Researcher: An arginine on one helix of this target, a four helix bundle protein from the Bacteroidota/Chlorobiota group, hydrogen-bonds to the backbone of a loop in a 63-residue minibinder.

The target sequence is: MLHNFKNLTVWQKARALAVEVYKHSADFPSEERFGLAAQMRKAAVSIPSNIAEGCGRDTDKALIYFLDIGIGSSCELETQVLLASDLDFLSTTHAYALQENIEEVRRMLIGFRKSLNSKKLNS

The starting binder is: MIKRIKAYAYYEDGSSKEFSFEAEEDEVEEEVAKRARELGKFKSVQFWDEDSLDPEDVEVIEL

In silico complex, binder last:
């Protein structure tokens, strides 16, 4: 049940999302370098990292576990994007774009998890 | 009712392809499968209504 994670569209999009988070948090106030910016970057990196780690495991159960962590990280990141927007650290346009990307990745992770659960029920 | 659908088709080689379309609600699943087959032999397709606010509204077709 090992997956080649580099071929997974959700991993590719999660990787790209993390890069966008780094780019859009680069201009946060300097005091946020170890504050909100750091928290957002950690959550954003966690998503593709957990997808890849789950794919390195030898069971669907283990993969689902890591996908669930990635889903949770996507919710954390979305909260932080909204906070950054509330604090005017992100423009409305950038916040909206990040939110759409986060929501798409989350739906893809949920769909992937559903696919894996369906196979388990049928086995 | 017309739905705006986003879909990702996953193929045997581990690759995937994105597509989107509009269709009547009762035709969505058939249209998803049709479009995925036109792109190649797929293992599964995930899709959702782009206007849905429920993140759990993600559907999957297995083959």
């Amino acid at each position: 049940m090992l997956h080649n994670f580099k071929n997974l569209t959700v991993w590719q999009k999660a990787r790209a999302l993390a890069v966008e988070v780094y780019k859009h948090s680069a201009d946060f106030p300097s005091e946020e370098r170890f504050g909100l910016a750091a928290q957002m970057r950690k959550a954003a990196v966690s998503i593709p990292s957990n997808i890849a780690e789950g794919c390195g495991r030898d069971t669907d159960k283990a993969l689902i576990y890591f996908l669930d962590i990635g889903i949770g990280s996507s919710c954390e990141l979305e909260t932080q994007v909204l906070l950054a927007s509330d604090l005017d650290f992100l423009s409305t346009t950038h916040a909206y774009a990040l939110q759409e990307n986060i929501e798409e990745v989350r739906r893809m992770l949920i769909g992937f998890r559903k696919s894996l659960n369906s196979k388990k029920l049928n086995s | 009712m017309i739905k705006r659908i986003k879909a990702y088709a996953y193929y045997e080689d581990g690759s995937s392809k994105e597509f989107s379309f509009e269709a009547e609600e009762d035709e969505v699943e058939e249209e998803v499968a049709k479009r995925a087959r036109e792109l190649g032999k797929f293992k599964s397709v995930q899709f959702w209504d782009e206007d849905s606010l429920d993140p759990e509204d993600v559907e999957v077709i297995e083959l």

What surrounds that arginine?

Modeller: It is the target's Arg107, on a helical face running from Glu104 to Ser115, with Thr9 and Lys13 on a helix alongside. The binder covers this site with its strands and that loop. Every structure and outcome here is computed, so the verdicts are predictions rather than measurements.

Researcher: Take S44G+L53F+E56L. The binder's Ser44 and Leu53 have no steady target contact, while Glu56 lies against target Ile110, forms a salt bridge with Arg113 and hydrogen-bonds through its backbone to Lys114. How well does this candidate bind?

Modeller: Probably far less well than before. It has no reliable bound pose. Losing the salt bridge may hurt, and glycine may loosen the third strand, but the effects cannot be separated.

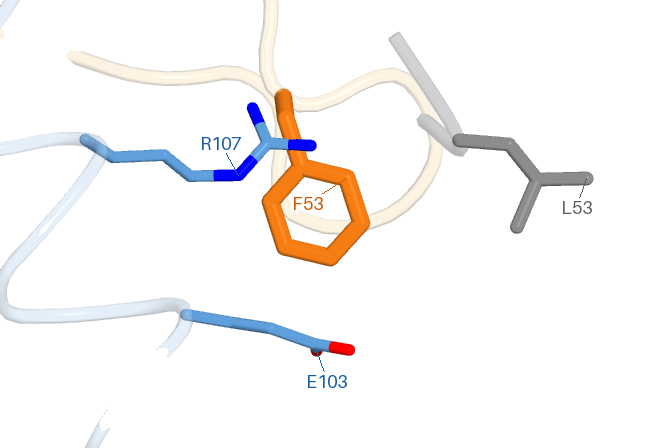
L53F laid onto the earlier pose near target Glu103 and Arg107, with the old side chain gray, the new one orange and target residues blue. In every panel, a dashed line is a polar contact in that particular model; the discussion ignores those that don't recur across predictions.

Researcher: In K43D+F47V+W48Y, only Trp48 has steady contacts to begin with, resting on target Glu104, Arg107 and Met108. Should this go into affinity maturation?

Modeller: No, it is predicted to undermine binding, and its placement is uncertain. Tyrosine may cover that patch less fully than tryptophan, or the other edits may disturb the strand.

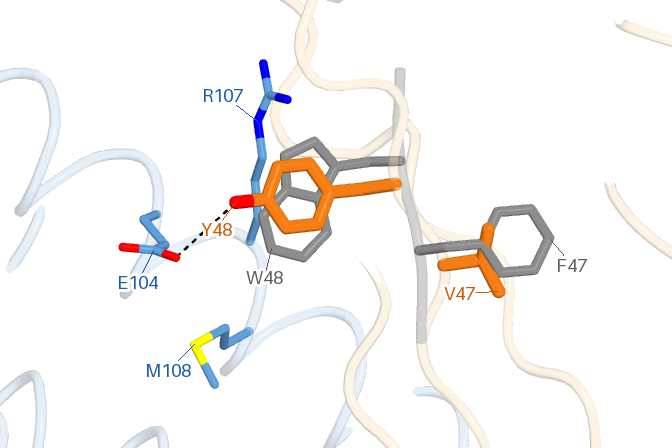
W48Y and F47V with target Glu104, Arg107 and Met108.

Researcher: Does Y8A+G14D+D54S weaken or strengthen the association? The binder's Tyr8 sits against target Thr9, Lys13, Glu104 and Met108, hydrogen-bonding to Lys13 and Glu104. Gly14 grazes target Asn7, and the Asp54 backbone bonds to Arg107.

Modeller: It is expected to weaken it. No clear pose emerges. Removing a ring that spans both helices is a plausible cause, though the other edits may contribute.

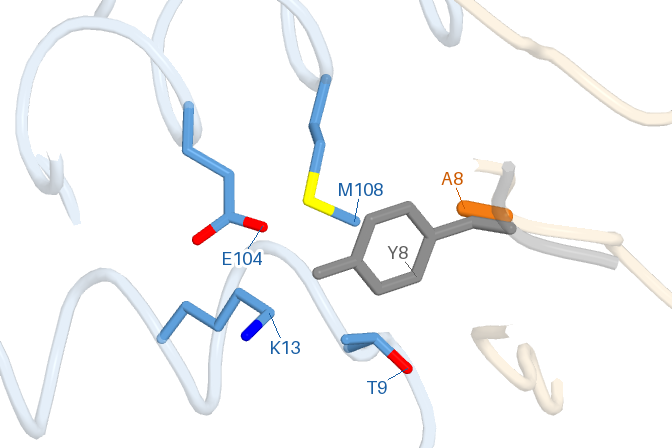
Y8A with target Thr9, Lys13, Glu104 and Met108.

Researcher: W48K alone replaces the ring lying on target Glu104, Arg107 and Met108. How does it compare with the working design, still the starting binder?

Modeller: It is predicted to bind far more weakly, with no dependable pose. Lysine probably cannot replace the broad, flat surface of tryptophan, and it would bring positive charge close to Arg107.

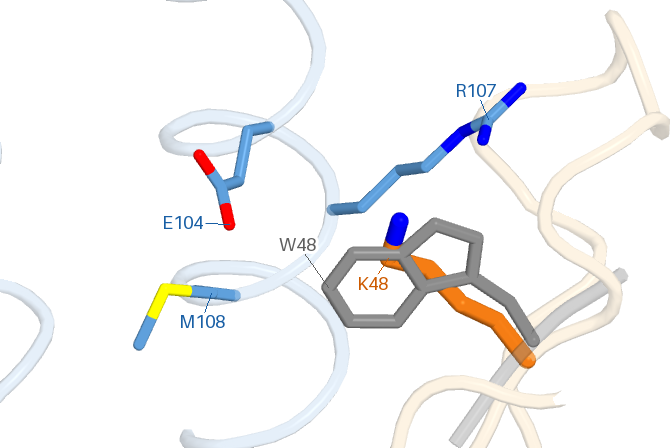
W48K with target Glu104, Arg107 and Met108.

Researcher: Ser16, on the binder's second strand, hydrogen-bonds to target Thr9. If the binder carried S16A, would binding get stronger?

Modeller: Yes, much stronger by prediction, and this becomes the working design. Ala16 nestles against Thr9 and bonds to it through its backbone. Binder Gly14 and Ser15 gain backbone-to-backbone hydrogen bonds with target Thr9 and Asn7 respectively, and binder Asp13 settles against Asn7. Hydrogen bonds from Gln46 to target Met108 and from Glu62 to target Ser115 disappear. The small methyl group likely lets the strand come close enough to pair backbones.

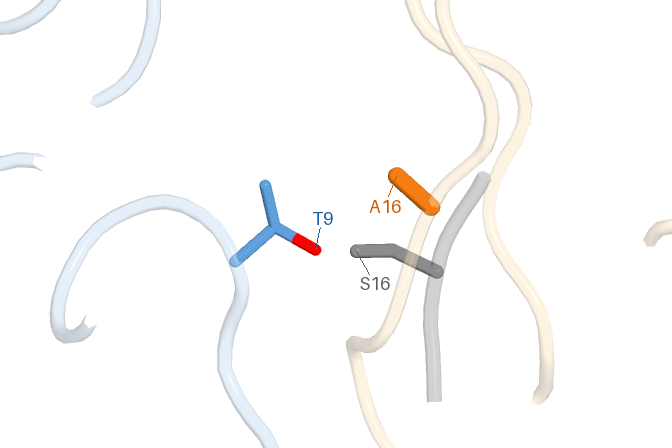
S16A with target Thr9.

Researcher: A16L+W48Y+E56D changes that alanine on target Thr9, the tryptophan over Arg107 and the glutamate paired with Arg113. How well does this bind?

Modeller: Probably much less well, and it cannot be placed with confidence. Leucine may crowd the backbone pairing, while tyrosine offers less surface and aspartate less reach. No single edit can be blamed.

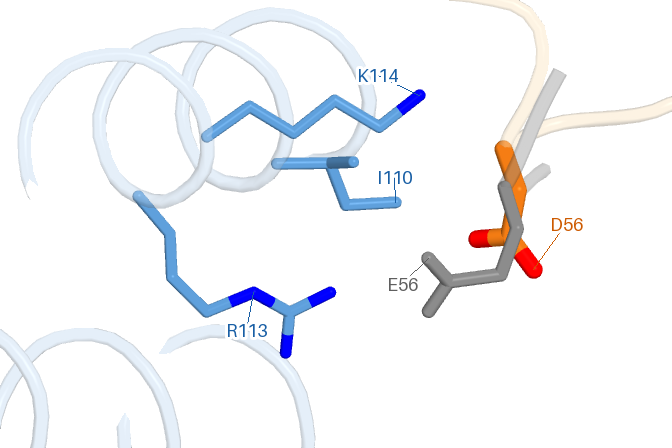
E56D with target Ile110, Arg113 and Lys114.

Researcher: Should Y11R+E50L+V60A go into affinity maturation? Binder Tyr11 and Glu50 have no lasting target contact, and Val60, on the fourth strand, rests on target Gly111.

Modeller: Yes, it seems to boost predicted binding, and all three edits join the working design. None of the new residues touches the target steadily, but binder Gln46 now lies against Gly111 and hydrogen-bonds to its backbone. The smaller Ala60 might make room for that, although no candidate isolates it.

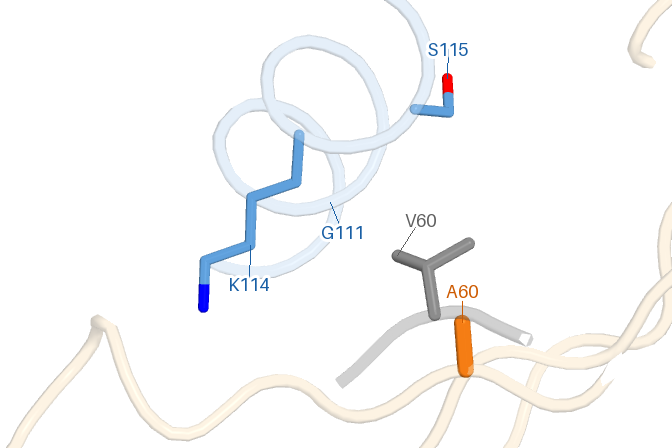
V60A with target Gly111, Lys114 and Ser115.

Researcher: Y8E+W48A+E56Y replaces both rings touching target Glu104 and Met108, along with the partner of target Arg113. Does the association weaken or strengthen?

Modeller: The modelled association weakens greatly, leaving no trustworthy pose. Lost aromatic packing, a new negative charge near Glu104 and a missing salt bridge could all contribute.

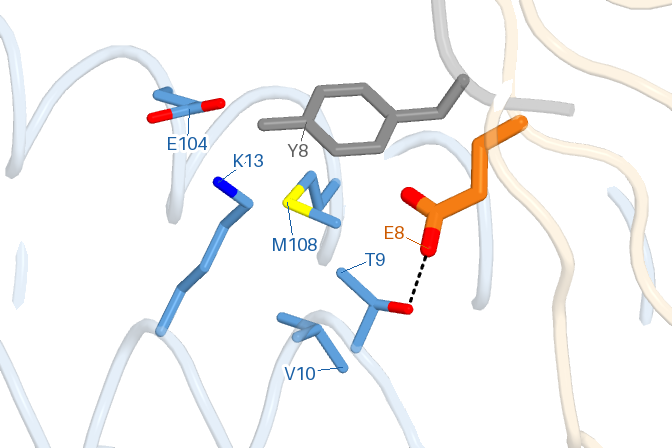
Y8E with target Thr9, Lys13, Glu104 and Met108.

Researcher: How does K6Q+S52Q+E56D compare with the working design? Binder Lys6 and Glu56 form salt bridges with target Glu104 and Arg113 respectively, and the Ser52 backbone bonds to Arg107.

Modeller: It is computed to bind far more weakly. The pose changes, with Gln6 only brushing target Thr9 and Met108, Gln52 brushing Arg107, and Asp56 brushing Lys114. The salt bridges may help hold the binder in register, a job for which neutral glutamine and shorter aspartate seem less suited.

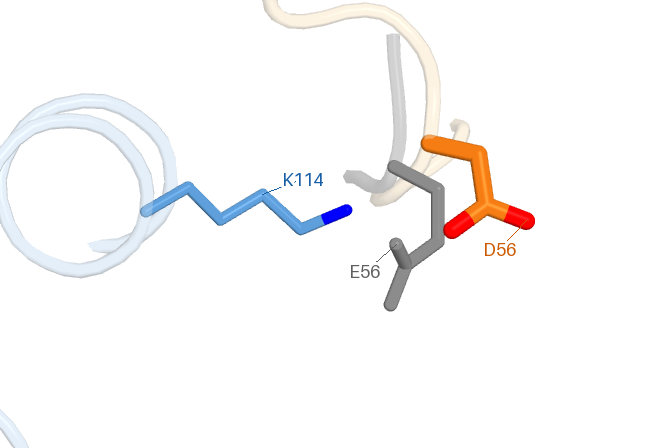
E56D near target Lys114, with the old binder laid onto the new pose.

Researcher: Pro55, in the binder's loop, skims target Arg106, Arg107 and Ile110. Would P55N make binding stronger?

Modeller: No, predicted binding stays about the same, so proline remains. Asn55 hydrogen-bonds to Arg106 and leans on it and Arg107, while binder Glu56 regains contact with Ile110. Those gains may be offset by losing proline's rigidity.

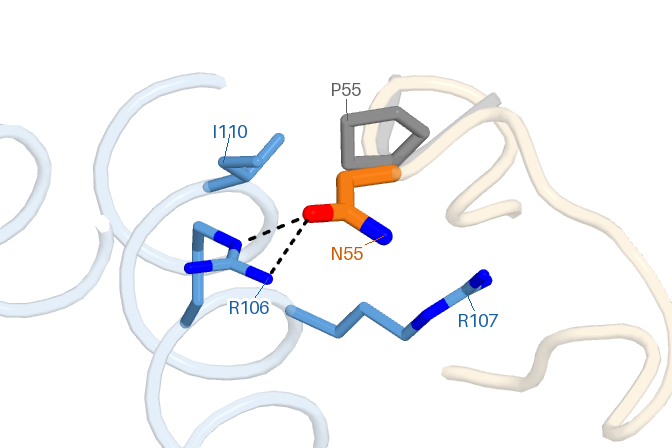
P55N with target Arg106, Arg107 and Ile110.

Researcher: Consider E18K+W48K+P55W. Binder Glu18 now forms a salt bridge with target Lys13 while sitting near the like-charged Glu104. Trp48 still covers its patch, and Pro55 touches lightly. How well does this bind?

Modeller: Probably far less well, with no convincing pose. W48K was damaging alone and may be enough to explain it, though Lys18 could also repel target Lys13.

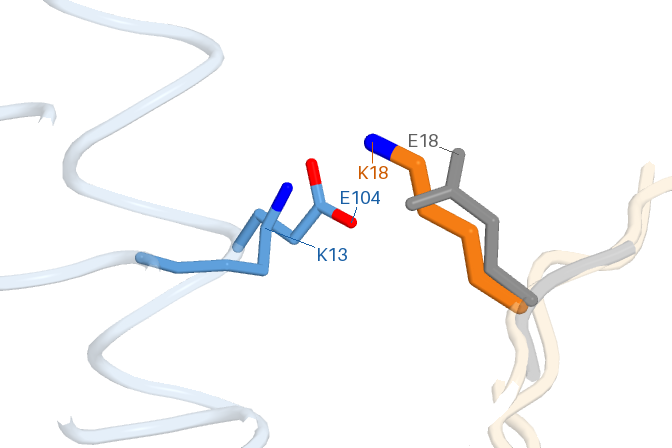
E18K laid onto the earlier pose, with target Lys13 and Glu104.

Researcher: Y8F removes the hydroxyl that bonds to target Glu104, from a first-strand ring that also meets Thr9, Lys13 and Met108. Should it go into affinity maturation?

Modeller: Yes, it is predicted to improve binding, and the working design takes it. Phe8 stays against Lys13, Glu104 and Met108, giving up the hydrogen bond and the Thr9 contact. The ring seems to be what matters, and partly burying a hydroxyl may cost more than its bond returns.

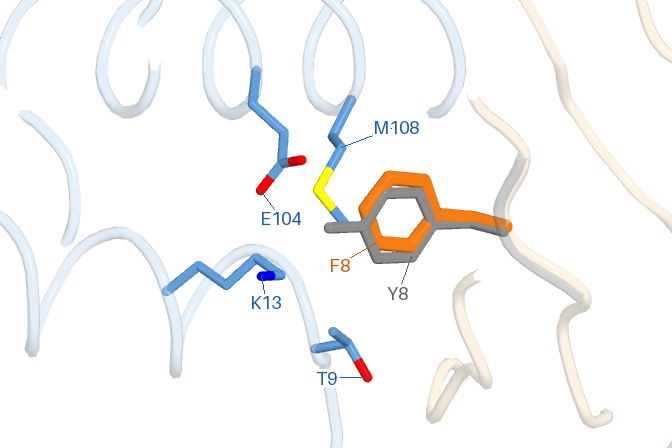
Y8F with target Thr9, Lys13, Glu104 and Met108.

Researcher: E18R reverses the second-strand charge that pairs with target Lys13 and sits near Glu104. Does it weaken or strengthen the association?

Modeller: It weakens it sharply in the prediction. Arg18 gains a salt bridge with Glu104, and binder Lys6 presses against that glutamate too, but the arginine now faces the positive Lys13. Pairing with Lys13 seems more valuable, perhaps because Lys6 already balances Glu104.

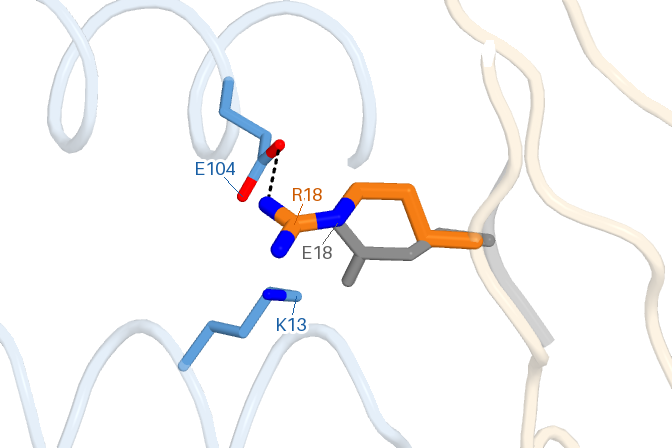
E18R with target Lys13 and Glu104.

Researcher: How does D49Q+L53F+D54E compare with the working design? Binder Asp49 and Leu53 only graze target Arg107, while the Asp54 backbone bonds to it.

Modeller: It is expected to bind more weakly. The new residues keep those contacts, but binder Asp57 loses its backbone bond to Arg107. Together the edits may reshape the loop around the arginine.

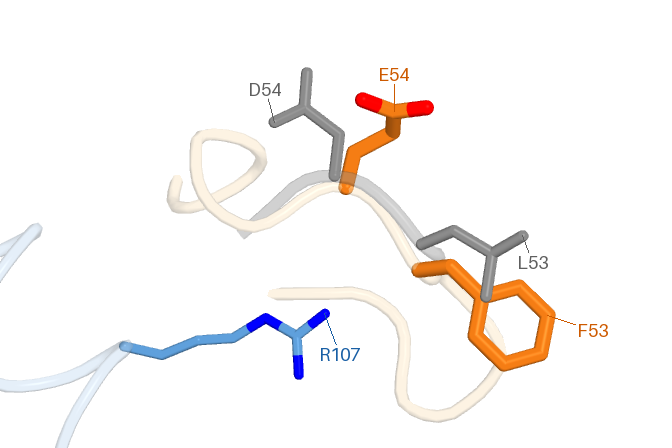
D54E and L53F with target Arg107.

Researcher: Gln46, on the binder's third strand, lies on target Gly111 and bonds to its backbone. Would Q46Y make binding stronger?

Modeller: No, modelled binding becomes much weaker. Tyr46 contacts target Met108, Gly111 and Phe112 but lacks the hydrogen bond. Binder Val58 gains contact with target Ile110, while Asp13 leaves target Asn7 and Lys43 nears the like-charged target Lys119. Extra packing apparently does not make up for these changes.

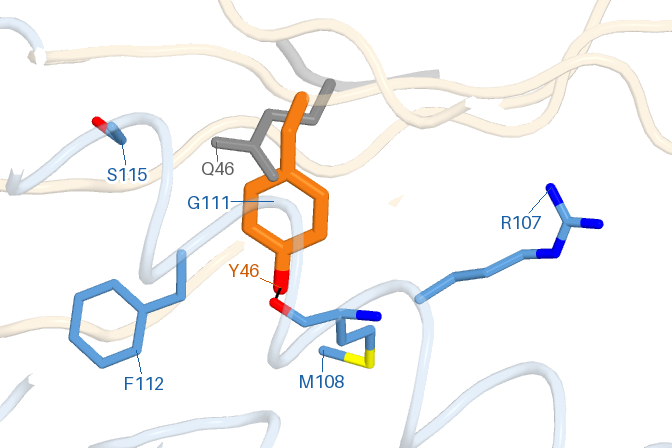
Q46Y with target Met108, Gly111 and Phe112.

Researcher: Q46V puts a smaller side chain in place of that same glutamine on target Gly111. How well does this bind?

Modeller: Probably far less well. Val46 touches Gly111 without bonding to it. Binder Val58 again meets target Ile110, and Asp57 loses its bond to target Arg107. Since both a larger and a smaller replacement fare badly, glutamine's hydrogen bond is likely the important feature.

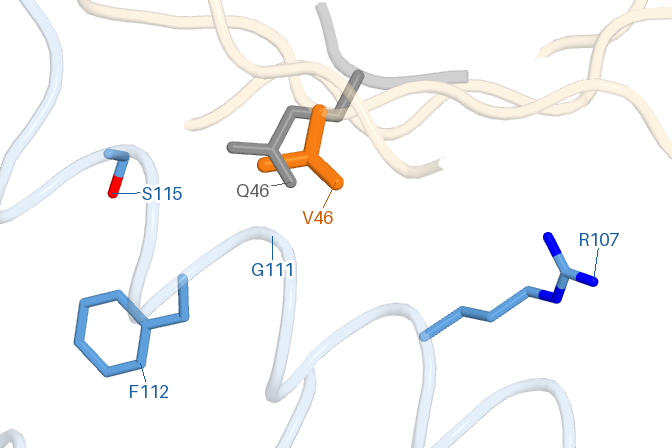
Q46V with target Arg107, Gly111, Phe112 and Ser115.

Researcher: Val58, in the binder's loop, rests on target Arg107 and bonds through its backbone to Lys114. Should V58I go into affinity maturation?

Modeller: It is optional, as predicted binding seems unaffected, and valine stays. Ile58 reaches target Ile110 as well as Arg107 but loses the Lys114 bond, so the changes may cancel.

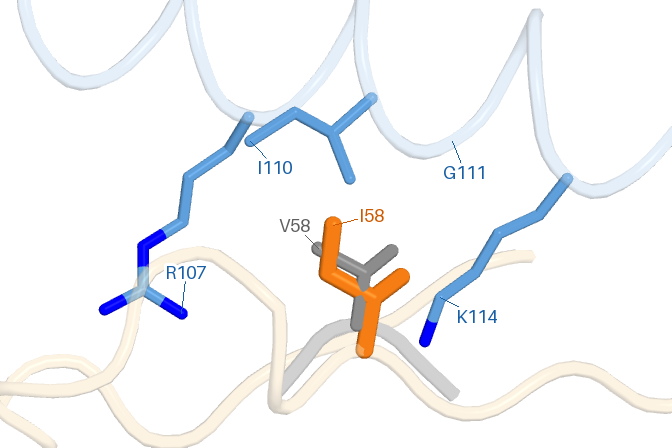
V58I with target Arg107, Ile110, Gly111 and Lys114.

Researcher: Which design comes out best overall?

Modeller: The one carrying Y8F+Y11R+S16A+E50L+V60A, which has a confidently modelled interface and is predicted to bind far better than the start.

Its sequence is: MIKRIKAFAYREDGSAKEFSFEAEEDEVEEEVAKRARELGKFKSVQFWDLDSLDPEDVEAIEL

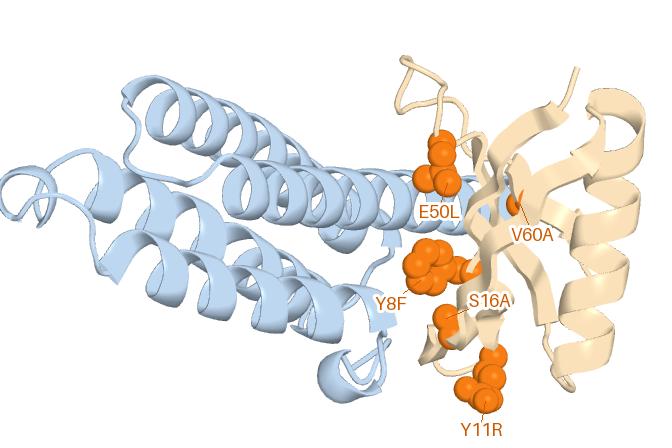
The final complex, with the target pale blue, the binder pale orange and side chains that differ from the start as orange spheres.

Researcher: What does this target want from a binder?

Modeller: The predictions favor aromatic rings at binder positions 8 and 48: phenylalanine against target Lys13, Glu104 and Met108, and tryptophan over Glu104 and Arg107. They favor a small alanine at 16, where the strand meets the target backbone at Asn7 and Thr9, and glutamine at 46 to bond with the backbone of target Gly111. Binder Lys6, Glu18 and Glu56 supply opposite charges for target Glu104, Lys13 and Arg113 respectively, while the loop backbone at 52, 54 and 57 holds Arg107.

Asparagine at 55 and isoleucine at 58 are tolerated without predicted gain. The predictions argue against lysine at 48, arginine at 18 and trading the hydrogen bond at 46 for packing. Less directly, the combined edits warn against removing the ring at 8, breaking the salt bridges at 6 and 56, or reshaping the loop around the target's Arg107.